Target, a C2H2-type domain-containing protein: MVIMIHQMRAETGPTGATDSVVSWHIVRDADLTALCGRELAADAPLQDATRWTVDPDHNCHTCGALFLRETPYLPDEHTG

Starting binder, a 69-residue minibinder: SRVRAIMREIVRLLKSDPDSFEEARRVLERLRDEDPEIFRDVERGFRRVFRGNPLARALVIALIIEVLQ

Folding the sequences together gives this model.
């Protein structure tokens, strides 16, 4: 069985400096291409998806939307 | 149920384009201000529905956190 996990990876500013996270993106496993199509640096921080609540002002809403489109979320919506 | 209908609308908006994210925020801000018991029921509903999907849960709870700040 192959298990894929979603994680979050940073988009950093041009310098990669101290307050460098421009946006958090969702990736599959450790991919460098975000769900939204953004290419991310190989050394960009990678974090567990539960940290999406930590800095919500910098979260990529497009990645969030694309992930939710893959996810059934309410029981009975298909039967209802 | 009204709570279920609101949850469905919020998720529909969150699945849409980035401009719809702000509309979802406005719906929750209105609920927070005008009907805080329903707001709490909506939050509790999302925690229950997504209990098995940590990222989906985090996506929705992050918006709720923004609205409460």
């Amino acid at each position: 069985m192959v298990i894929m996990i979603h994680q979050m990876r940073a988009e950093t500013g041009p310098t990669g400096a101290t307050d460098s996270v421009v946006s958090w993106h969702i990736v599959r496993d450790a991919d460098l291409t975000a769900l939204c199509g953004r290419e991310l640096a190989a050394d960009a921080p990678l974090q567990d998806a539960t940290r999406w609540t930590v800095d919500p002002d910098h979260n990529c809403h497009t990645c969030g939307a694309l992930f939710l489109r893959e996810t059934p979320y309410l029981p009975d919506e298909h039967t209802g | 149920s009204r709570v279920r209908a609101i949850m469905r609308e919020i998720v529909r908006l969150l699945k849409s384009d980035p401009d719809s994210f702000e509309e979802a925020r406005r719906v929750l801000e209105r609920l927070r201000d005008e009907d805080p018991e329903i707001f709490r029921d909506v939050e509790r509903g999302f925690r229950r529905v997504f209990r098995g999907n940590p990222l989906a849960r985090a996506l929705v709870i992050a918006l709720i956190i923004e609205v409460l700040q």

All structures and binding effects here were predicted by computation, not measured.

The first mutant combined R8S, L14F and E66V. Binder R8 had grazed target E77, L14 had rested on target L68, and E66 had lain against target P56, near the like-charged D57. Predicted binding was reduced. F14 and V66 kept their packing partners, and the contacts did not explain the loss.

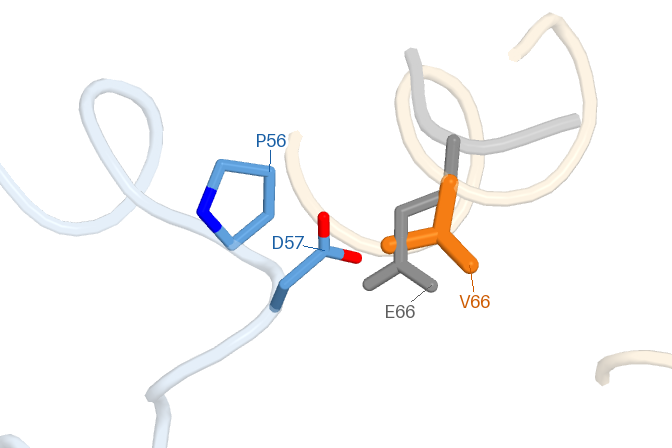
E66V near target P56 and D57, with the old side chain gray, the new one orange and target residues blue. Only one of the repeated predictions is pictured each time, with dashes for its possible hydrogen bonds; some don't hold up in repeat predictions, and the text doesn't count them.

K15R and L55V came next. K15 had packed against target L68 and R69, and L55 against target H6, I26, A49 and F67. Predicted binding improved, making this the running best. R15 added hydrogen bonds to the target backbone at L68 and T71, plausibly through its longer, donor-rich side chain. V55 kept only target A49 and F67, while binder L59 reached target I26.

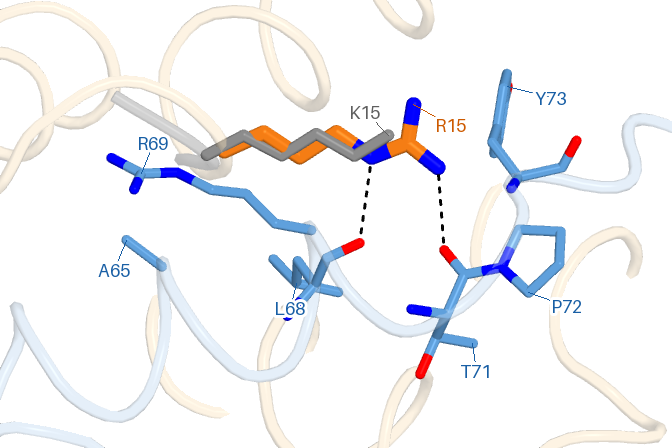
K15R beside target L68, R69 and T71.

R15Y replaced that hydrogen-bonding arginine, while R51Y altered a loop residue without a steady target partner. The predicted effect was strongly negative. No reliable binding pose emerged, leaving the loss of arginine's bonds a possible but untested cause.

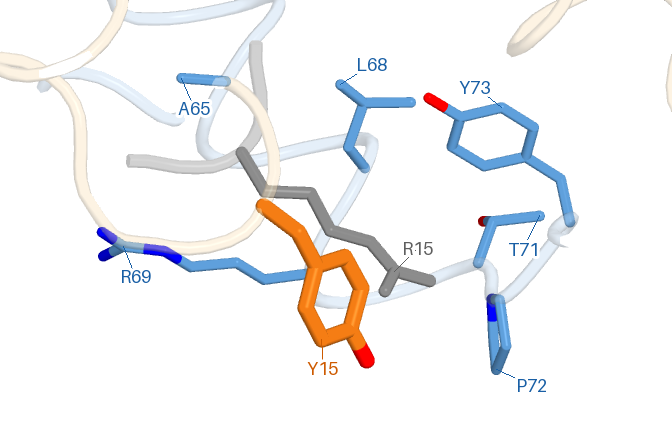
R15Y beside target L68, R69 and T71.

F21Y and L59A changed a ring resting on target H61 and a leucine nestled among target I26, W52, G64, F67 and L68. Predicted binding was reduced. Y21 still met H61, but A59 touched only L68, probably leaving a hydrophobic pocket underfilled.

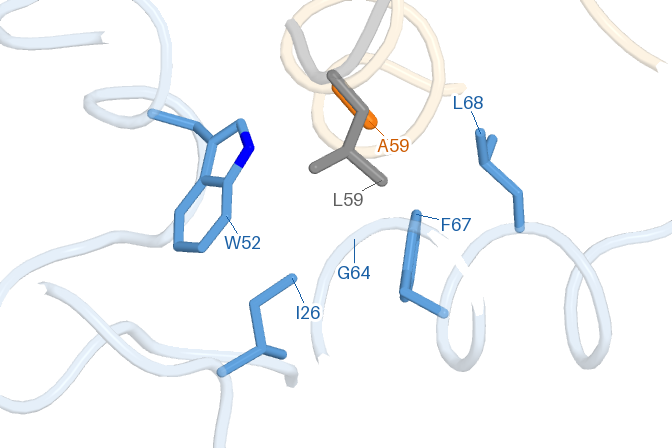
L59A among target I26, W52, G64, F67 and L68.

The next mutant carried L14E, R15F and F21N, at positions facing target L68, the L68–T71 backbone and H61, respectively. Predicted binding was greatly reduced. E14 left L68, and F15 could not make arginine's side-chain hydrogen bonds. New bonds to target H61 and T62 apparently did not compensate.

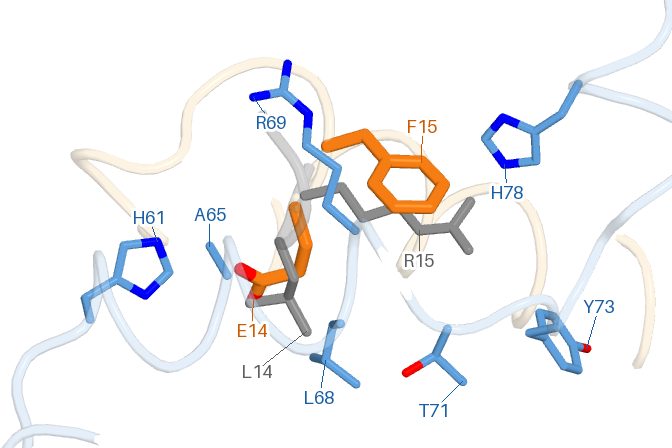
R15F and L14E near target H61, A65, L68, R69 and T71.

V11A shortened a residue lying against target Y73, and R51F changed the loop arginine that had no regular partner. The predicted effect was strongly negative. A11 lost Y73, as did binder V49, and F51 only brushed it. Poorer cover for this ring may have contributed, along with lost hydrogen bonds to target R69.

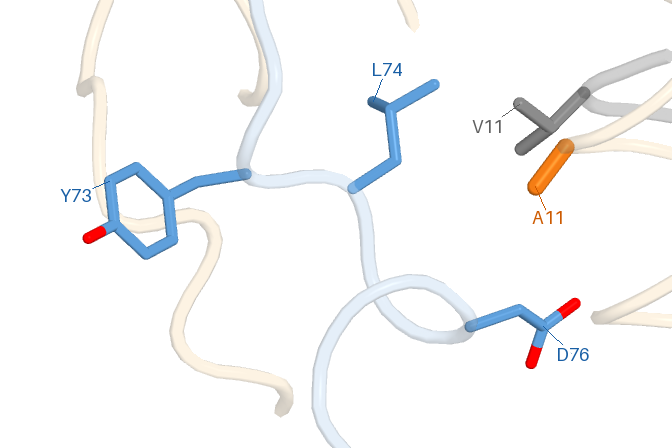
V11A near target Y73, L74 and D76.

D17G, A62F and E66D were made together. D17 had skimmed target R69, A62 had sat on target W52 and T53, and E66 on target P56. Predicted binding was reduced. F62 reached P56, but binder I61 lost T53, suggesting that the ring nudged the helix. D66 remained a negative charge near target D57.

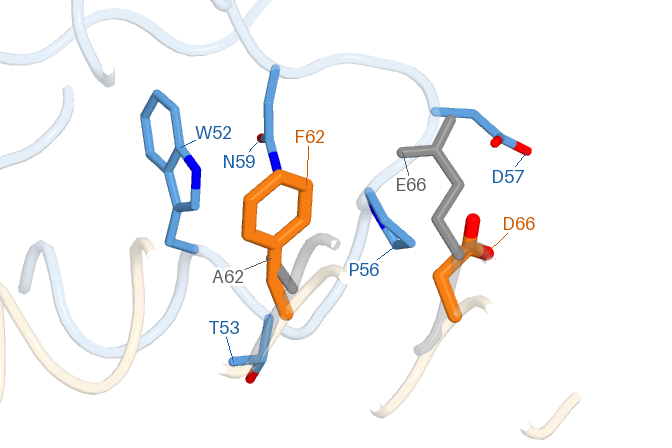
A62F and E66D near target W52, T53, P56 and D57.

Another mutant joined R4Q, V11E and V55T. R4 had only grazed target H78, whereas V11 had packed on target Y73 and V55 on target A49 and F67. Predicted binding was sharply reduced. E11 had no stable partner and T55 kept only F67, so polar groups probably suited these packing sites poorly.

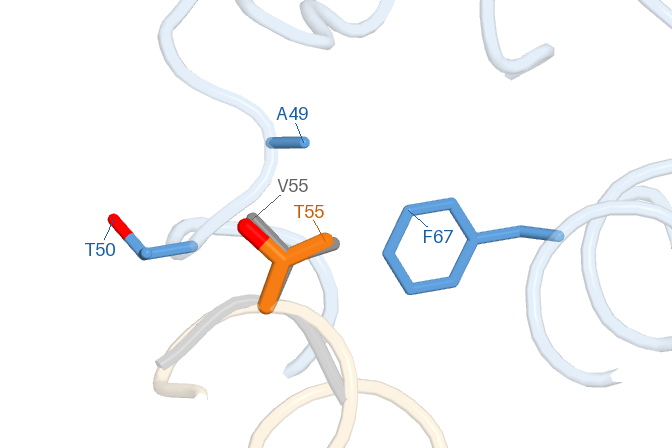
V55T beside target A49, T50 and F67.

R8D and D17S changed residues in marginal contact with target Y73 and R69, respectively. The predicted effect was positive, and both swaps entered the running best. D8 packed against Y73 and hydrogen-bonded to it, while S17 stayed peripheral. The firmer hold on the tyrosine was the likelier explanation, though neither swap was tried alone.

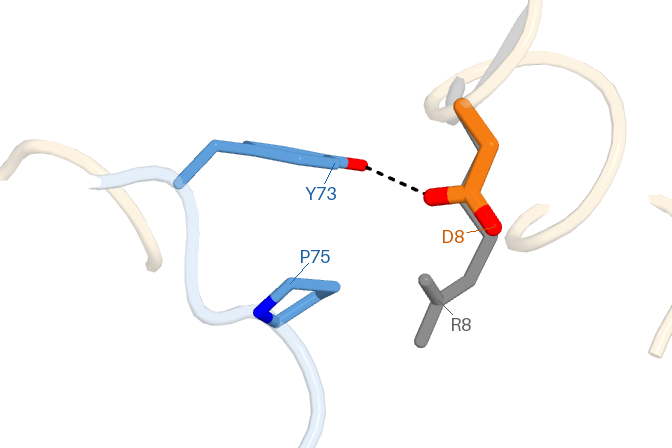
R8D beside target Y73 and P75.

V49A, L59I and E66Q followed. Binder V49 had touched target Y73 and P75, L59 had filled the pocket by target W52 and F67, and E66 had sat near target D57. Predicted binding improved, and all three were carried forward. Q66 replaced a likely repulsion with a hydrogen bond to D57. I59 kept the pocket contacts, binder A49 kept Y73, and binder A56 gained target F67 and T71. The credit could not be divided.

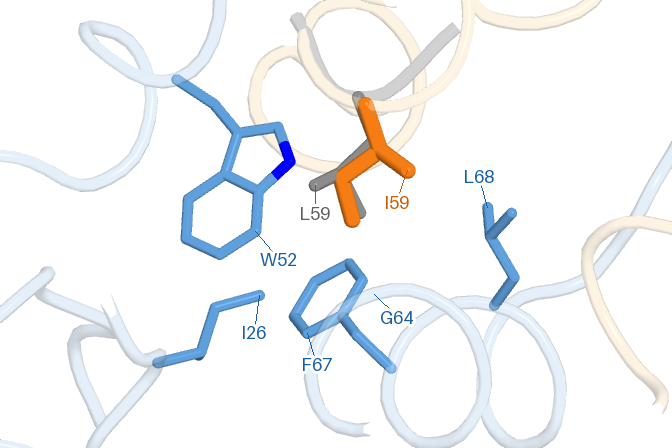
L59I among target I26, W52, G64, F67 and L68.

M7F and F50H altered two residues packed on target Y73, while V55I enlarged the valine on target A49 and F67. Predicted binding was greatly reduced. F7 and I55 reached additional target residues, but H50 lost its contact and binder D8 lost its hydrogen bond to Y73. Disturbing the tyrosine's surroundings probably outweighed the added packing.

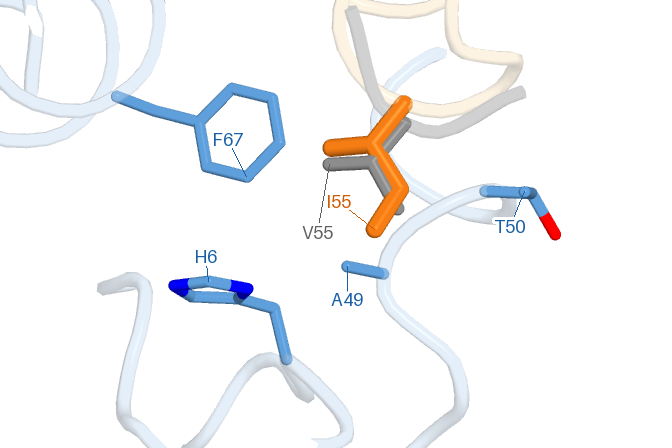
V55I near target H6, A49 and F67.

V3T and I61T put hydroxyls on residues touching target G80 and T53, respectively. Predicted binding was essentially unchanged, and the running best stayed. T3 lost its contact while binder T61 still met T53, suggesting that both positions tolerated some polarity.

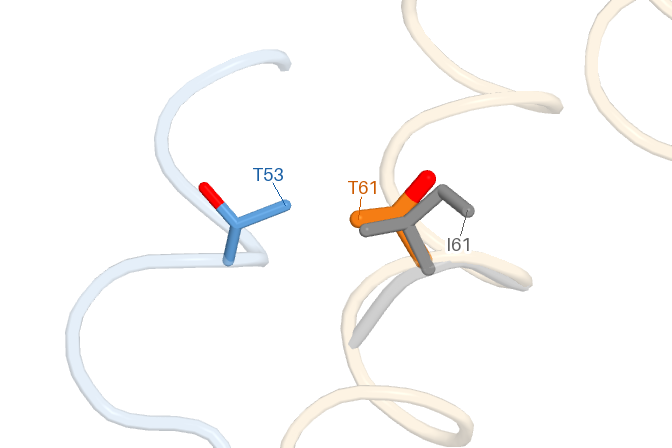
I61T beside target T53.

The next swaps were V3I, R15L and Q66E. V3 had touched target G80, R15 had bonded to the target backbone at L68 and T71, and Q66 to target D57. The predicted effect was strongly negative. I3 lost contact, L15 packed without those backbone bonds, and E66, despite bonding to target H61, restored the like charge near D57. The latter two swaps were the likelier causes.

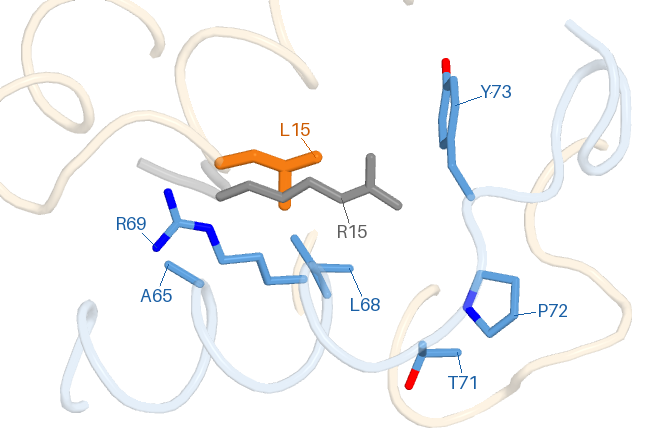
R15L beside target L68, R69 and T71.

S16T and A56V changed a serine whose backbone bonded to target R69 and an alanine against target F67 and T71. Predicted binding was reduced. T16 kept its bond and V56 added target L68, but binder L14 lost L68 and D8 lost its bond to target Y73. The extra bulk may have shifted the binder's first helix.

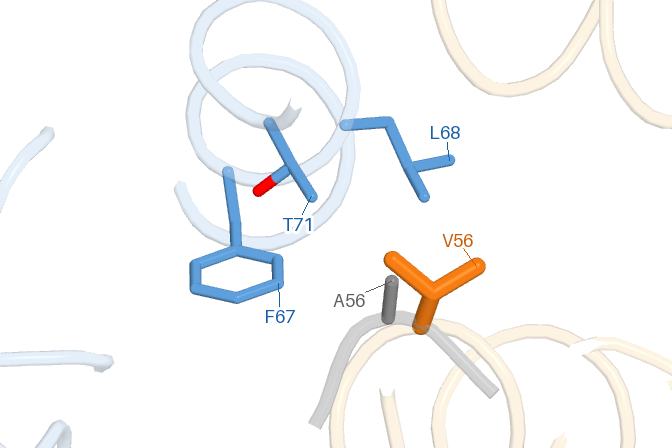
A56V among target F67, L68 and T71.

V11I and V55L enlarged the valines on target Y73 and on target A49 and F67. Predicted binding was about the same, so neither swap was kept. I11 held Y73, and L55 regained target H6 and I26 while binder A56 lost F67. Both sites seemed to accept a slightly larger hydrophobic residue.

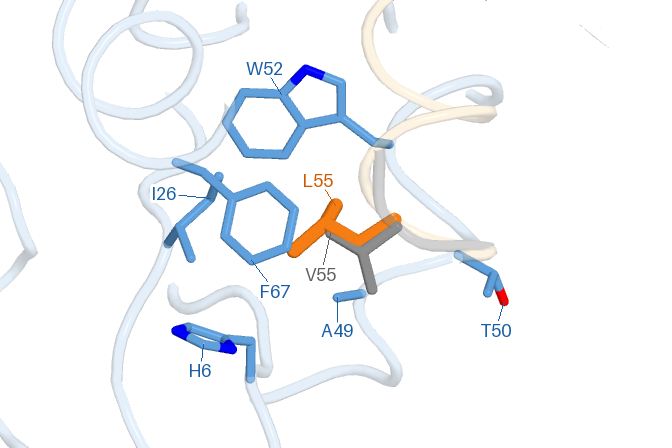
V55L near target H6, I26, A49 and F67.

A56L and Q66L placed leucines where alanine had met target F67 and T71 and glutamine had bonded to target D57. The predicted effect was negative. L56 touched target L68 and Y73 instead, and L66 could only pack. Binder R15 lost its bond to T71, and R48 its salt bridge to target D76, again consistent with crowding at binder position 56.

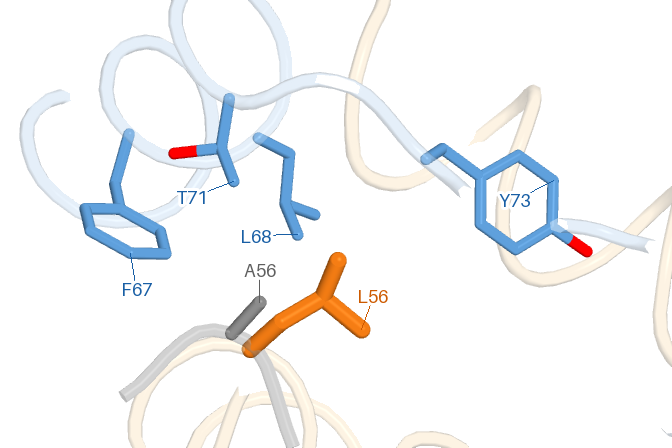
A56L near target F67, L68, T71 and Y73.

A56E and A62K charged two alanines, one facing target F67 and T71, the other target W52 and T53. Predicted binding was greatly reduced, with no dependable model of the complex. Long, charged side chains probably fitted these close, largely nonpolar contacts poorly.

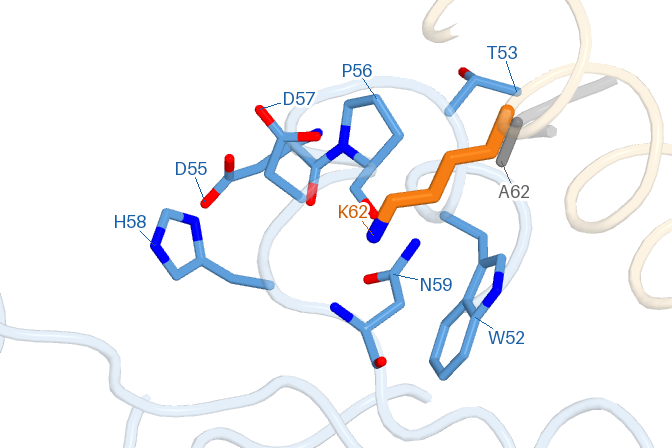
A62K near target W52, T53 and P56, with the mutant overlaid on the earlier design's pose.

R15E and A58I changed the arginine bonded to the target backbone and an alanine on target T50. The predicted effect was strongly negative. I58 added target W52 and T53, but E15 lost the bonds to target L68 and T71, and binder R48 lost its salt bridge. A carboxylate cannot donate hydrogen bonds to backbone carbonyls, which probably contributed.

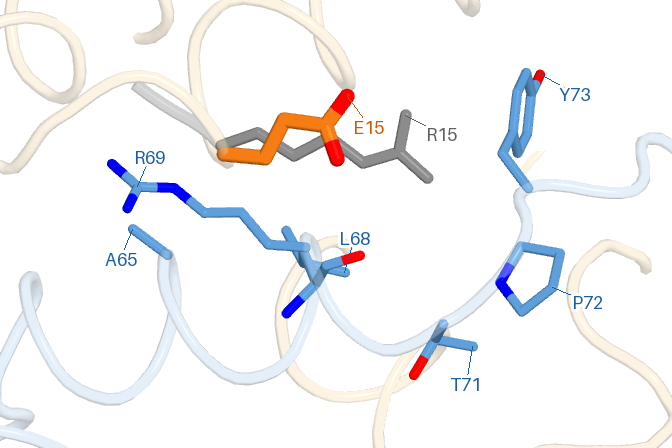
R15E beside target L68, R69 and T71.

S16G and V60I altered the serine bonded to target R69 and a valine on target L68. Predicted binding was little changed, and the running best stood. I60 kept L68 while G16 only skimmed R69, suggesting that the serine's bond was dispensable.

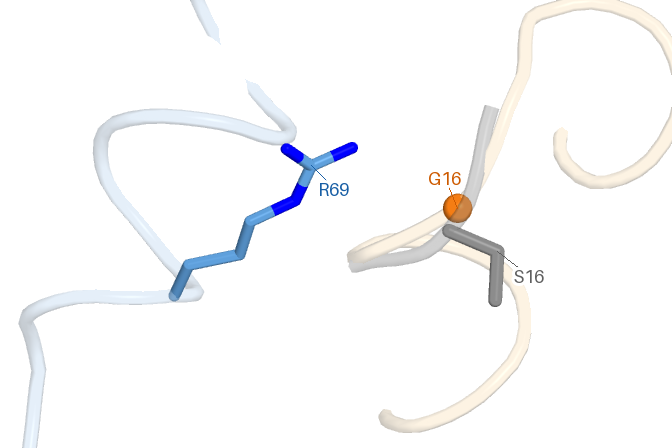
S16G beside target R69.

The best design overall carried R8D, K15R, D17S, V49A, L55V, L59I and E66Q. Its predicted binding was greatly improved over the start, with a confidently modelled interface.

Final binder: SRVRAIMDEIVRLLRSSPDSFEEARRVLERLRDEDPEIFRDVERGFRRAFRGNPVARAIVIALIIQVLQ

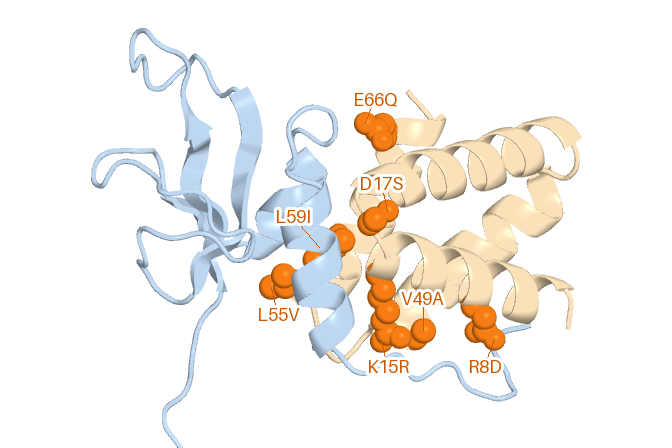
The final complex, with the target pale blue, the binder pale orange and side chains differing from the start as orange spheres.

Because swaps were always combined, single-position preferences remain inferences. The predictions favored a hydrophobic centre: isoleucine or leucine at binder 59 in the pocket of target I26, W52, G64, F67 and L68, valine or leucine at 55 against F67, and leucine at 14 on L68. They also favored enclosing target Y73 with binder M7, F50, valine or isoleucine at 11, and a hydrogen-bonding D8. The preferred polar anchors were arginine at binder 15, bonding to the target backbone at L68 and T71, and neutral glutamine at 66, facing target D57.

The predictions favored keeping alanine at binder 56 and 62, and avoiding a smaller residue at 59, polar residues at 11, 14, 50 and 55, an acid at 66, and the loss of R15. Binder positions 3, 16, 60 and 61 appeared more forgiving.